# A nanobody against a HEAT repeat protein

The target was a HEAT repeat domain-containing protein from Verrucomicrobiota.

Target sequence: MRISRQQKLWTAWGGCALLIAMLAIAYFSGHIQFMNPANALRSQAEPDRFDGLIYIANKGTEGRRWQYLVIQTLSNDPSPDIREMAVITLRELGKDAESMKCLRKCLATEKEAIVKEAIKDLLWQWQP

Starting nanobody, numbered sequentially along the chain: EVQLVESGGGLVQAGGSLRLSCVASGISFGSALIAWYRQPPGNERDWVATIMHDREYYADSVKGRFTVSRDNAKNTLYLQMNSLEPEDTATYYCWDMRRSIWGQGTLVTVSS

The predicted pose of the binder on its target:
Amino acid sequence: MRISRQQKLWTAWGGCALLIAMLAIAYFSGHIQFMNPANALRSQAEPDRFDGLIYIANKGTEGRRWQYLVIQTLSNDPSPDIREMAVITLRELGKDAESMKCLRKCLATEKEAIVKEAIKDLLWQWQP
Amino acid sequence: EVQLVESGGGLVQAGGSLRLSCVASGISFGSALIAWYRQPPGNERDWVATIMHDREYYADSVKGRFTVSRDNAKNTLYLQMNSLEPEDTATYYCWDMRRSIWGQGTLVTVSS
């Protein structure tokens, strides 16, 4: 049983075309398929960590799958700008009991006034 | 009442430059955290740039070409757009991130 030269060529081109189409779809889907928020948030570069948070925030409620990363960032990130962005990101994920628990806990230990005010503002917005 | 008004959009040739303005009213601009977003025709809004206190953050697609800045005395955020490409065609919005308030948008069209 021999595959014709034409069939081998069609199979090779079909494989390449599929790969190219998948790469184009990933590219044009923006950062979703190539973005790894966990890696972005572990980066030593503050702009990378900001990009990770804005990526998650732009997902809205679909970004809740990364809520644990946002909570860890709010609790532990050395940069007040990144911690403030984490509060904004939690708001964009939507009102949630785990996020409210984190916000109340983090408010008690947060030292930077700008971050404290962001936490207070969000808790106030989310009160019944 | 908090309002954001964008201006400065228009038609420009590829390679050209535009400067967008976002004027905030009803808030102290020093307490505002405002981002630039854009919505290309038929697509969702994409983040472009943010200024937080003394730091500037940019989407990869605009780094080196766009510069965000602010003038607190005028309650105005600026987006300087250089080396414009047709892919930059979009309605540009400013967004008050703390209050979740959007401006009305200003259209930028970049012709080839």
């Amino acid at each position: 049983m021999r595959i014709s030269r034409q069939q081998k060529l069609w199979t090779a081109w079909g494989g390449c075309a599929l790969l190219i189409a998948m790469l184009a779809i990933a590219y044009f889907s923006g950062h979703i398929q190539f973005m790894n928020p966990a890696n972005a948030l572990r980066s030593q570069a503050e702009p990378d960590r900001f990009d990770g948070l804005i990526y998650i925030a732009n997902k809205g409620t679909e970004g809740r799958r990364w809520q644990y990363l946002v909570i860890q960032t709010l609790s532990n990130d050395p940069s007040p700008d990144i911690r403030e962005m984490a509060v904004i990101t939690l708001r964009e994920l939507g009102k949630d009991a785990e996020s409210m628990k984190c916000l109340r806990k983090c408010l008690a230990t947060e030292k930077e006034a700008i971050v404290k005010e962001a936490i207070k503002d969000l808790l106030w917005q989310w009160q019944p | 009442e908090v309002q954001l008004v964008e201006s400065g959009g228009g038609l420009v040739q590829a390679g050209g430059s535009l400067r967008l303005s976002c004027v905030a009213s009803g808030i102290s601009f020093g307490s505002a955290l405002i981002a630039w977003y854009r919505q290309p025709p038929g697509n969702e809004r994409d983040w472009v740039a943010t200024i937080m206190h003394d730091r500037e953050y940019y989407a990869d697609s605009v780094k080196g070409r766009f510069t965000v800045s602010r003038d607190n005395a005028k309650n105005t955020l600026y987006l300087q757009m250089n080396s414009l490409e047709p892919e930059d065609t979009a309605t540009y919005y400013c967004w008050d991130m703390r209050r979740s308030i959007w401006g009305q948008g200003t259209l930028v069209t970049v012709s080839s």

All structures were computed models, and the binding outcomes drawn from them were predictions rather than measurements.

## Trial 1: R98G

The predicted outcome of R98G was a loss of binding relative to the starting design, which remained the baseline. Glycine at this CDR3 position kept a backbone hydrogen bond to target R91 but gave up the salt bridge to target E84, a likely cause of the decline.

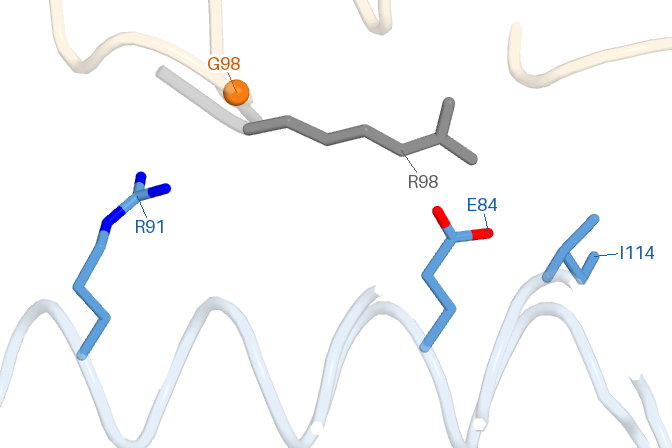
R98G, with the old side chain gray, the new residue orange and target E84, R91 and I114 blue. In every panel, a dashed line is a polar contact in that particular model; a bond that most other predictions lack is treated as absent in the text.

## Trial 2: S28T + I34L + D54R

For S28T + I34L + D54R, predicted affinity rose sharply, and the variant became the baseline. The two CDR1 positions made no steady target contact before or after. In CDR2, where D54 had also been unengaged, R54 lay against target P80 and D81 and formed a backbone hydrogen bond to the latter. Binder R55 and Y57 gained hydrogen bonds to the same aspartate. Removing an acid beside it plausibly helped, although no mutation was tested alone.

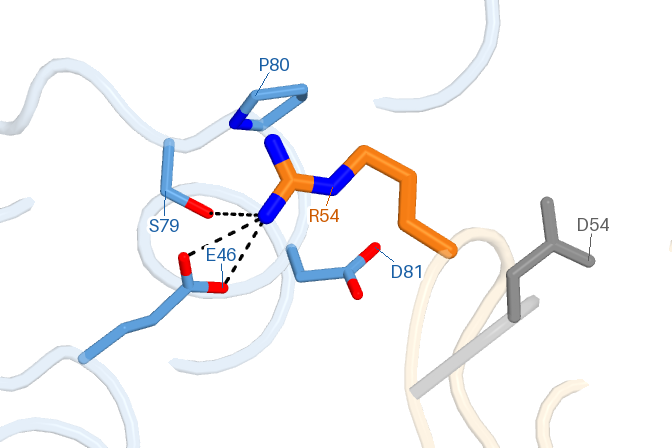
D54R beside target S79, P80 and D81.

## Trial 3: R54I + R55E + R98F

With R54I + R55E + R98F, modelled binding got much worse. Binder I54 preserved the arginine's contacts, but E55 lost the salt bridge to target E46, and F98 lost those to target E84 and D121. Stripping so much positive charge from a face that met acidic residues was probably costly.

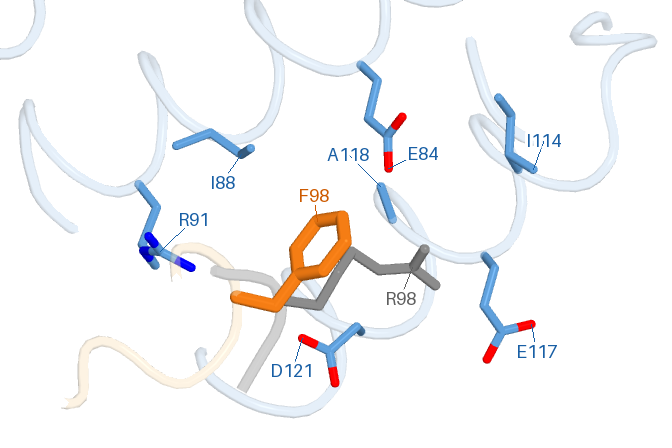
R98F among target E84, I88, A118 and D121.

## Trial 4: Y57R

The Y57R mutation severely compromised predicted affinity. The CDR2 tyrosine had rested on target P47 and F50 while hydrogen-bonding to target E46 and D81. Arginine still reached the first pair but lost both hydrogen bonds, and a new salt bridge to target D51 apparently could not compensate.

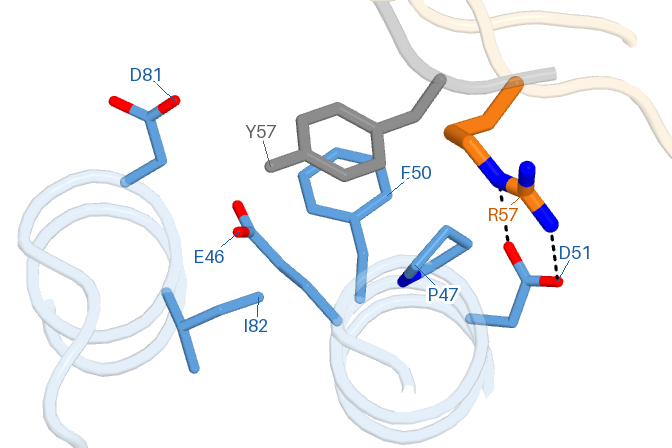
Y57R with target E46, P47, F50, D51 and D81.

## Trial 5: H53A + R55S + S100D

On this prediction, H53A + R55S + S100D made binding about the same, and the baseline stood. Binder A53 lost a hydrogen bond to target E84, and S55 lost the salt bridge to target E46. Binder D100 gained contact with target R91 but sat near the like-charged target E92. These effects may have been small or offsetting.

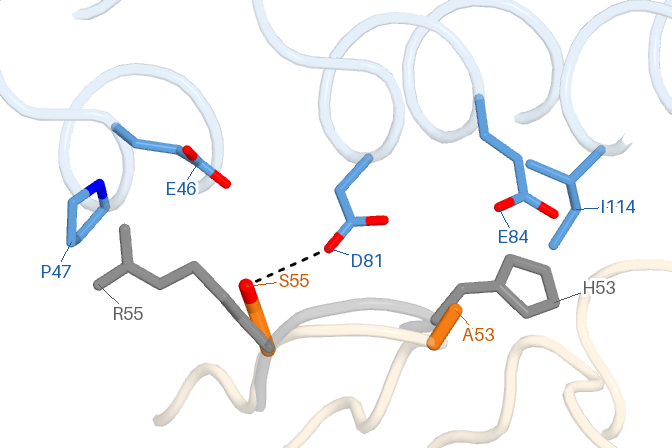
R55S and H53A with target E46, D81, E84 and I114.

## Trial 6: T50I + R54Y + Y57L

The outcome of T50I + R54Y + Y57L was a large loss of predicted binding. Binder residue 50 switched from target F50 to target I54, and binder Y54 added a hydrogen bond to target E112. Binder L57 retained only target F50 as a partner, making the missing tyrosine a plausible, though unisolated, cause.

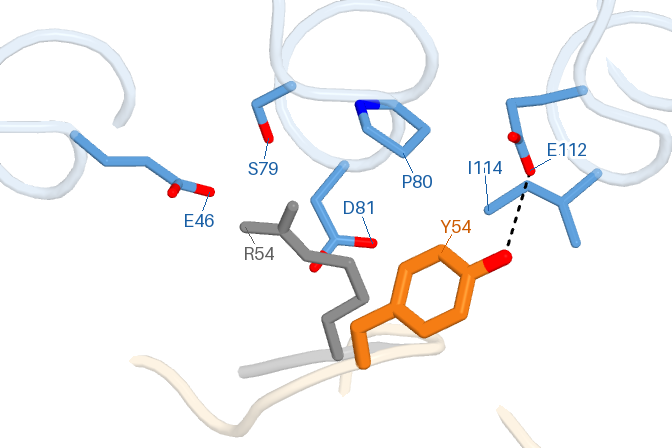
R54Y near target P80, D81, E112 and I114.

## Trial 7: T50M + Y57M + M97Y

For T50M + Y57M + M97Y, computed affinity fell steeply. Binder T50 and Y57 had both touched target F50, while binder M97 had nestled against target M85 and I88. The variant could not be placed reliably, so its contacts offered no explanation.

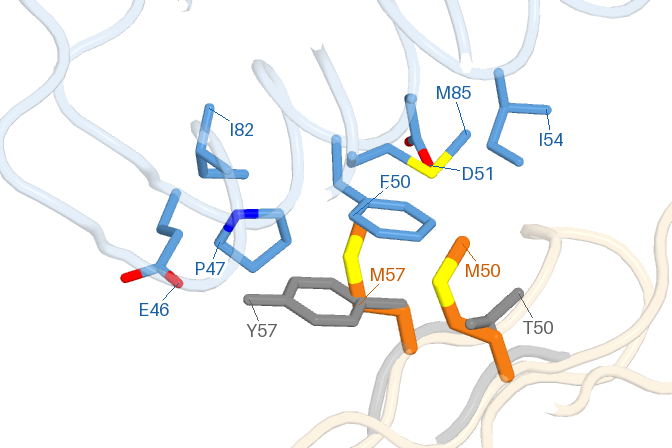
Y57M and T50M laid onto the baseline pose, near target P47, F50 and I54.

## Trial 8: Y57W + R98F + S100Q

When it came to Y57W + R98F + S100Q, predicted binding got far worse, and no trustworthy pose emerged. The binder had lost both the Y57 hydroxyl and the R98 charge, which suited the target's carboxylates, but the individual effects could not be separated.

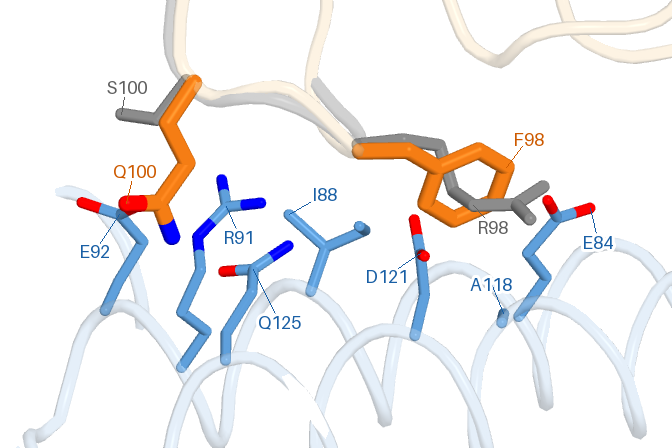
R98F and S100Q laid onto the baseline pose, near target E84, R91, E92 and D121.

## Trial 9: S100N

The S100N mutation boosted predicted affinity and was carried forward. The CDR3 serine had only grazed target R91 and E92, whereas asparagine settled against R91. Its longer, neutral side chain probably supplied this contact without the repulsion that aspartate had faced in trial 5.

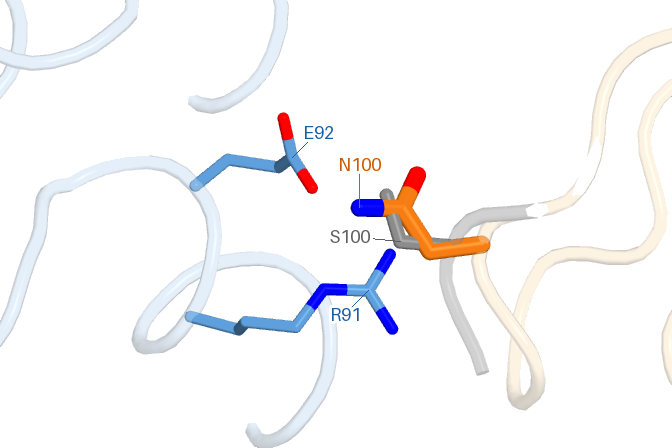
S100N beside target R91 and E92.

## Trial 10: R54G

In the model, R54G made binding much weaker. Contact with target P80 and D81 vanished at this position, and binder R55 and Y57 lost their hydrogen bonds to D81. A substantial side chain here seemed to hold CDR2 against the target, and glycine's flexibility may also have loosened the loop.

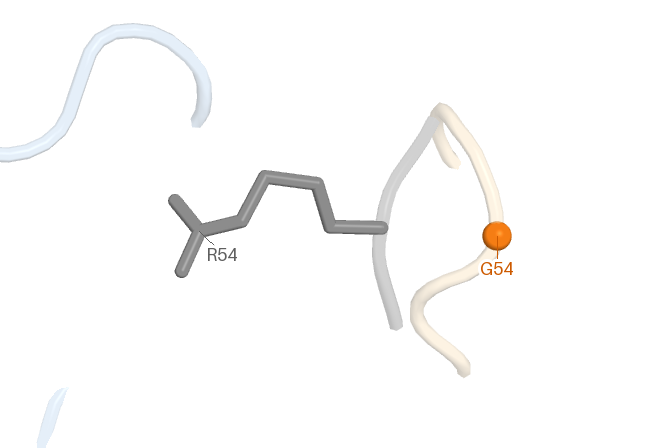
R54G, with the old binder laid onto the new pose and no target residue near enough to draw.

## Trial 11: Y57D

The computed outcome of Y57D was a large loss of binding. The nanobody adopted a different pose, in which the aspartate merely brushed target Y55. A short acid was presumably ill suited to replace a ring bonded to the acidic target E46 and D81.

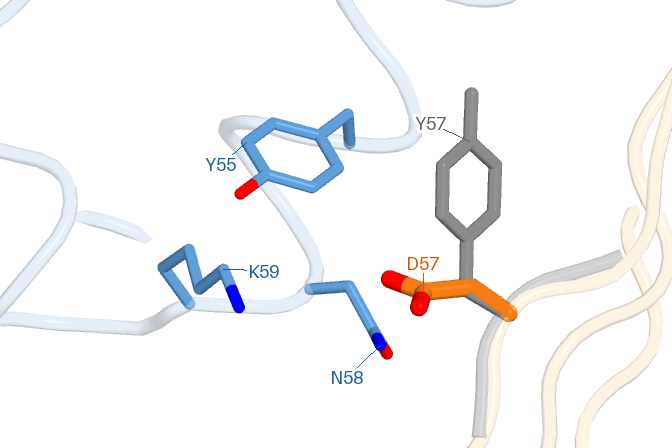
Y57D near target Y55, N58 and K59, with the old binder laid onto the new pose.

## Trial 12: L33G + T50D + Y57E

For L33G + T50D + Y57E, predicted affinity dropped far below the baseline. The pose was too uncertain to interpret, although placing acids where the binder had covered the hydrophobic target F50 was likely unfavorable.

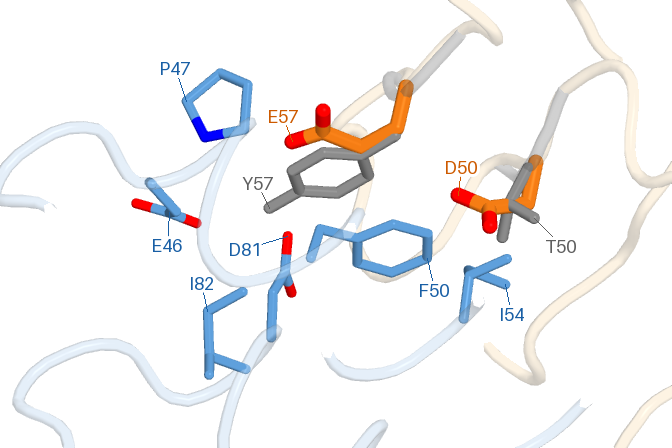
Y57E and T50D laid onto the baseline pose, near target E46, F50 and D81.

## Trial 13: R55N

With R55N, modelled binding stayed about where it was, and the baseline was kept. Asparagine replaced the salt bridge to target E46 with a hydrogen bond and preserved the backbone bond to target D81. Positive charge here appeared dispensable.

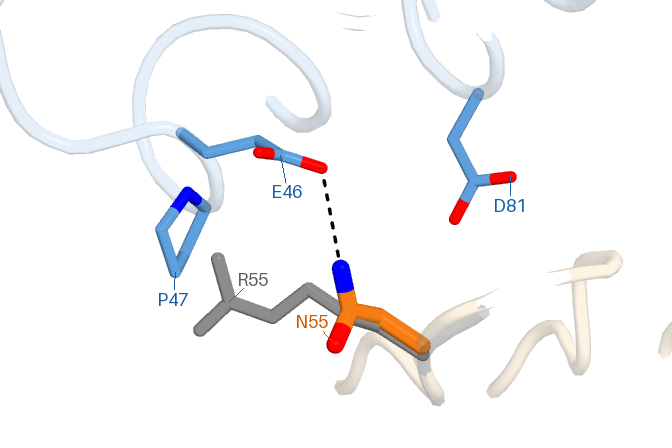
R55N with target E46, P47 and D81.

## Trial 14: Y57I

The Y57I mutation greatly compromised predicted affinity. Isoleucine only skimmed target D51 and I54, the pose shifted, and binder H53 lost its hold on target E84 and I114. Hydrophobicity alone seemed no substitute for tyrosine's flat ring and hydroxyl.

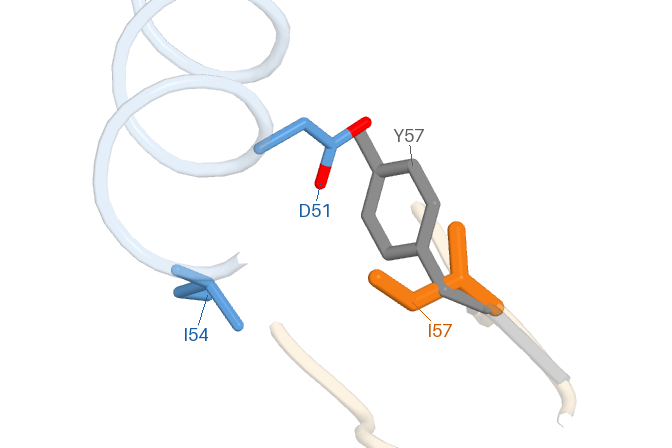
Y57I near target D51 and I54, with the old binder laid onto the new pose.

## Trial 15: H53Y + R54H + N100E

As predicted by the model, H53Y + R54H + N100E made binding far weaker. In a shifted pose, binder Y53 scarcely reached target D81, and binder H54 had no stable partner. A salt bridge from binder E100 to target R91 apparently failed to offset the lost CDR2 contacts.

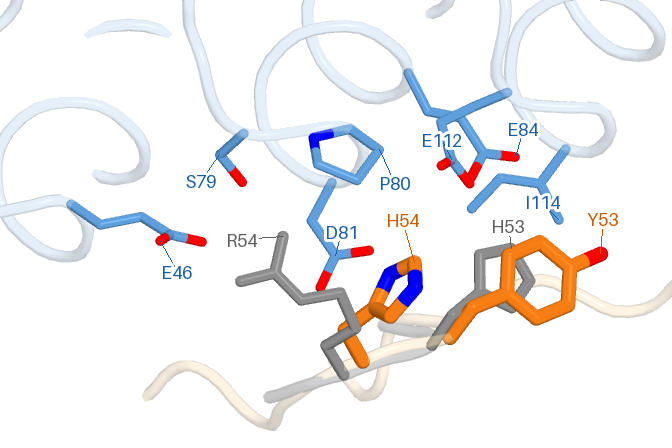
H53Y and R54H with target P80, D81, E84 and I114.

## Trial 16: L33A

The predicted outcome of L33A was a gain in binding, and the mutation joined the baseline. The CDR1 leucine had pressed against target E84, which alanine touched only lightly. Binder R98 gained packing against target D121, while binder H53 lost its hydrogen bond to target E84. Relief of crowding was possible, but the contacts did not clearly explain the gain.

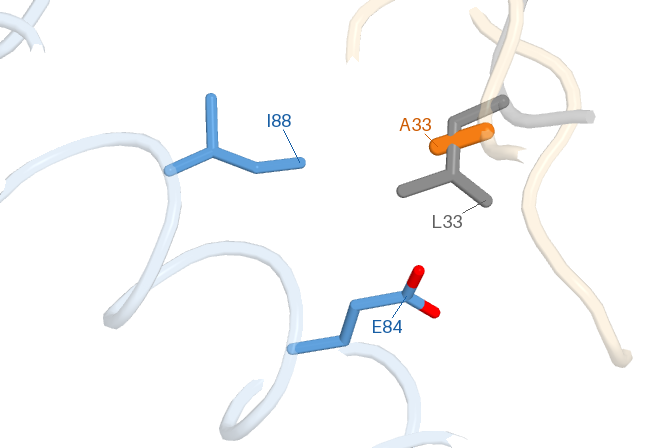
L33A beside target E84 and I88.

## Trial 17: R55S

For R55S, predicted affinity stayed roughly level, and the baseline was unchanged. Serine gave up contact with target E46 but kept the backbone hydrogen bond to target D81, again suggesting that the salt bridge added little.

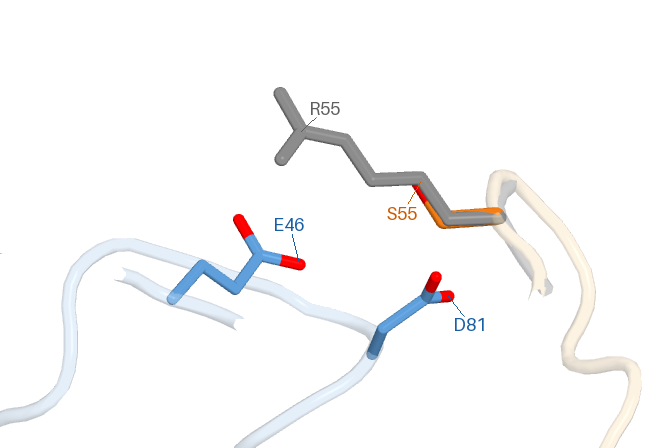
R55S with target E46 and D81.

## Trial 18: R54F

With R54F, computed binding stayed much the same, and arginine was retained. Phenylalanine lost a salt bridge that the baseline made to target E112, yet preserved the packing against target P80 and D81 and the backbone bond to D81. Bulk therefore seemed to matter more than charge.

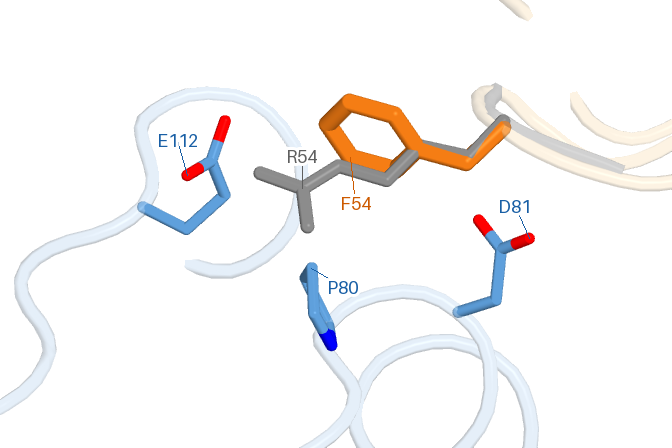
R54F against target P80, D81 and E112.

## What the target wanted from a binder

The best design carried S28T + L33A + I34L + D54R + S100N. It had a confidently modelled interface and was predicted to bind far better than the starting nanobody.

Final sequence: EVQLVESGGGLVQAGGSLRLSCVASGITFGSAALAWYRQPPGNERDWVATIMHRREYYADSVKGRFTVSRDNAKNTLYLQMNSLEPEDTATYYCWDMRRNIWGQGTLVTVSS

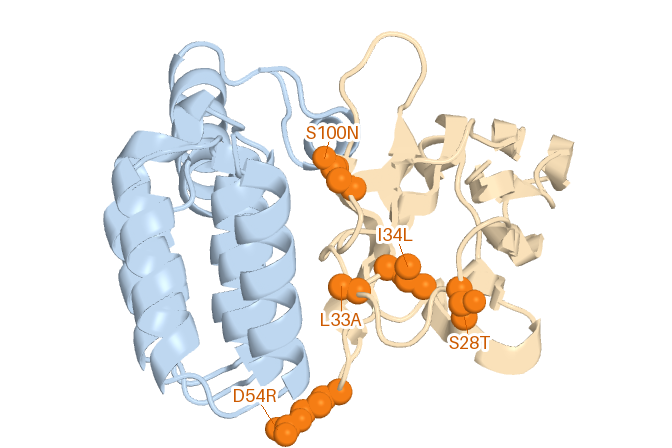
The final complex, with the target pale blue, the binder pale orange and side chains differing from the start as orange spheres.

The predictions favored a binder that covered the target's hydrophobic patches while pairing with the acids around them. Binder W47, T50, M52 and Y57 gathered around target F50, and binder M97 covered target M85 and I88. Of these, only Y57 was mutated alone. Its ring and hydroxyl appeared to serve both needs, and every variant that replaced it fared far worse.

Elsewhere on the binder, the models favored arginine at 98, facing target E84, E117 and D121, and a large side chain at 54, either arginine or phenylalanine, against target P80 and D81. They preferred alanine to leucine at 33, and asparagine to serine at 100, beside target R91. Binder position 55 tolerated neutral polar residues.

The predictions argued against glycine at binder position 54 or 98, against placing an acid at 57 near target E46 and D81, and against trading the hydrogen bonds of Y57 for a new salt bridge.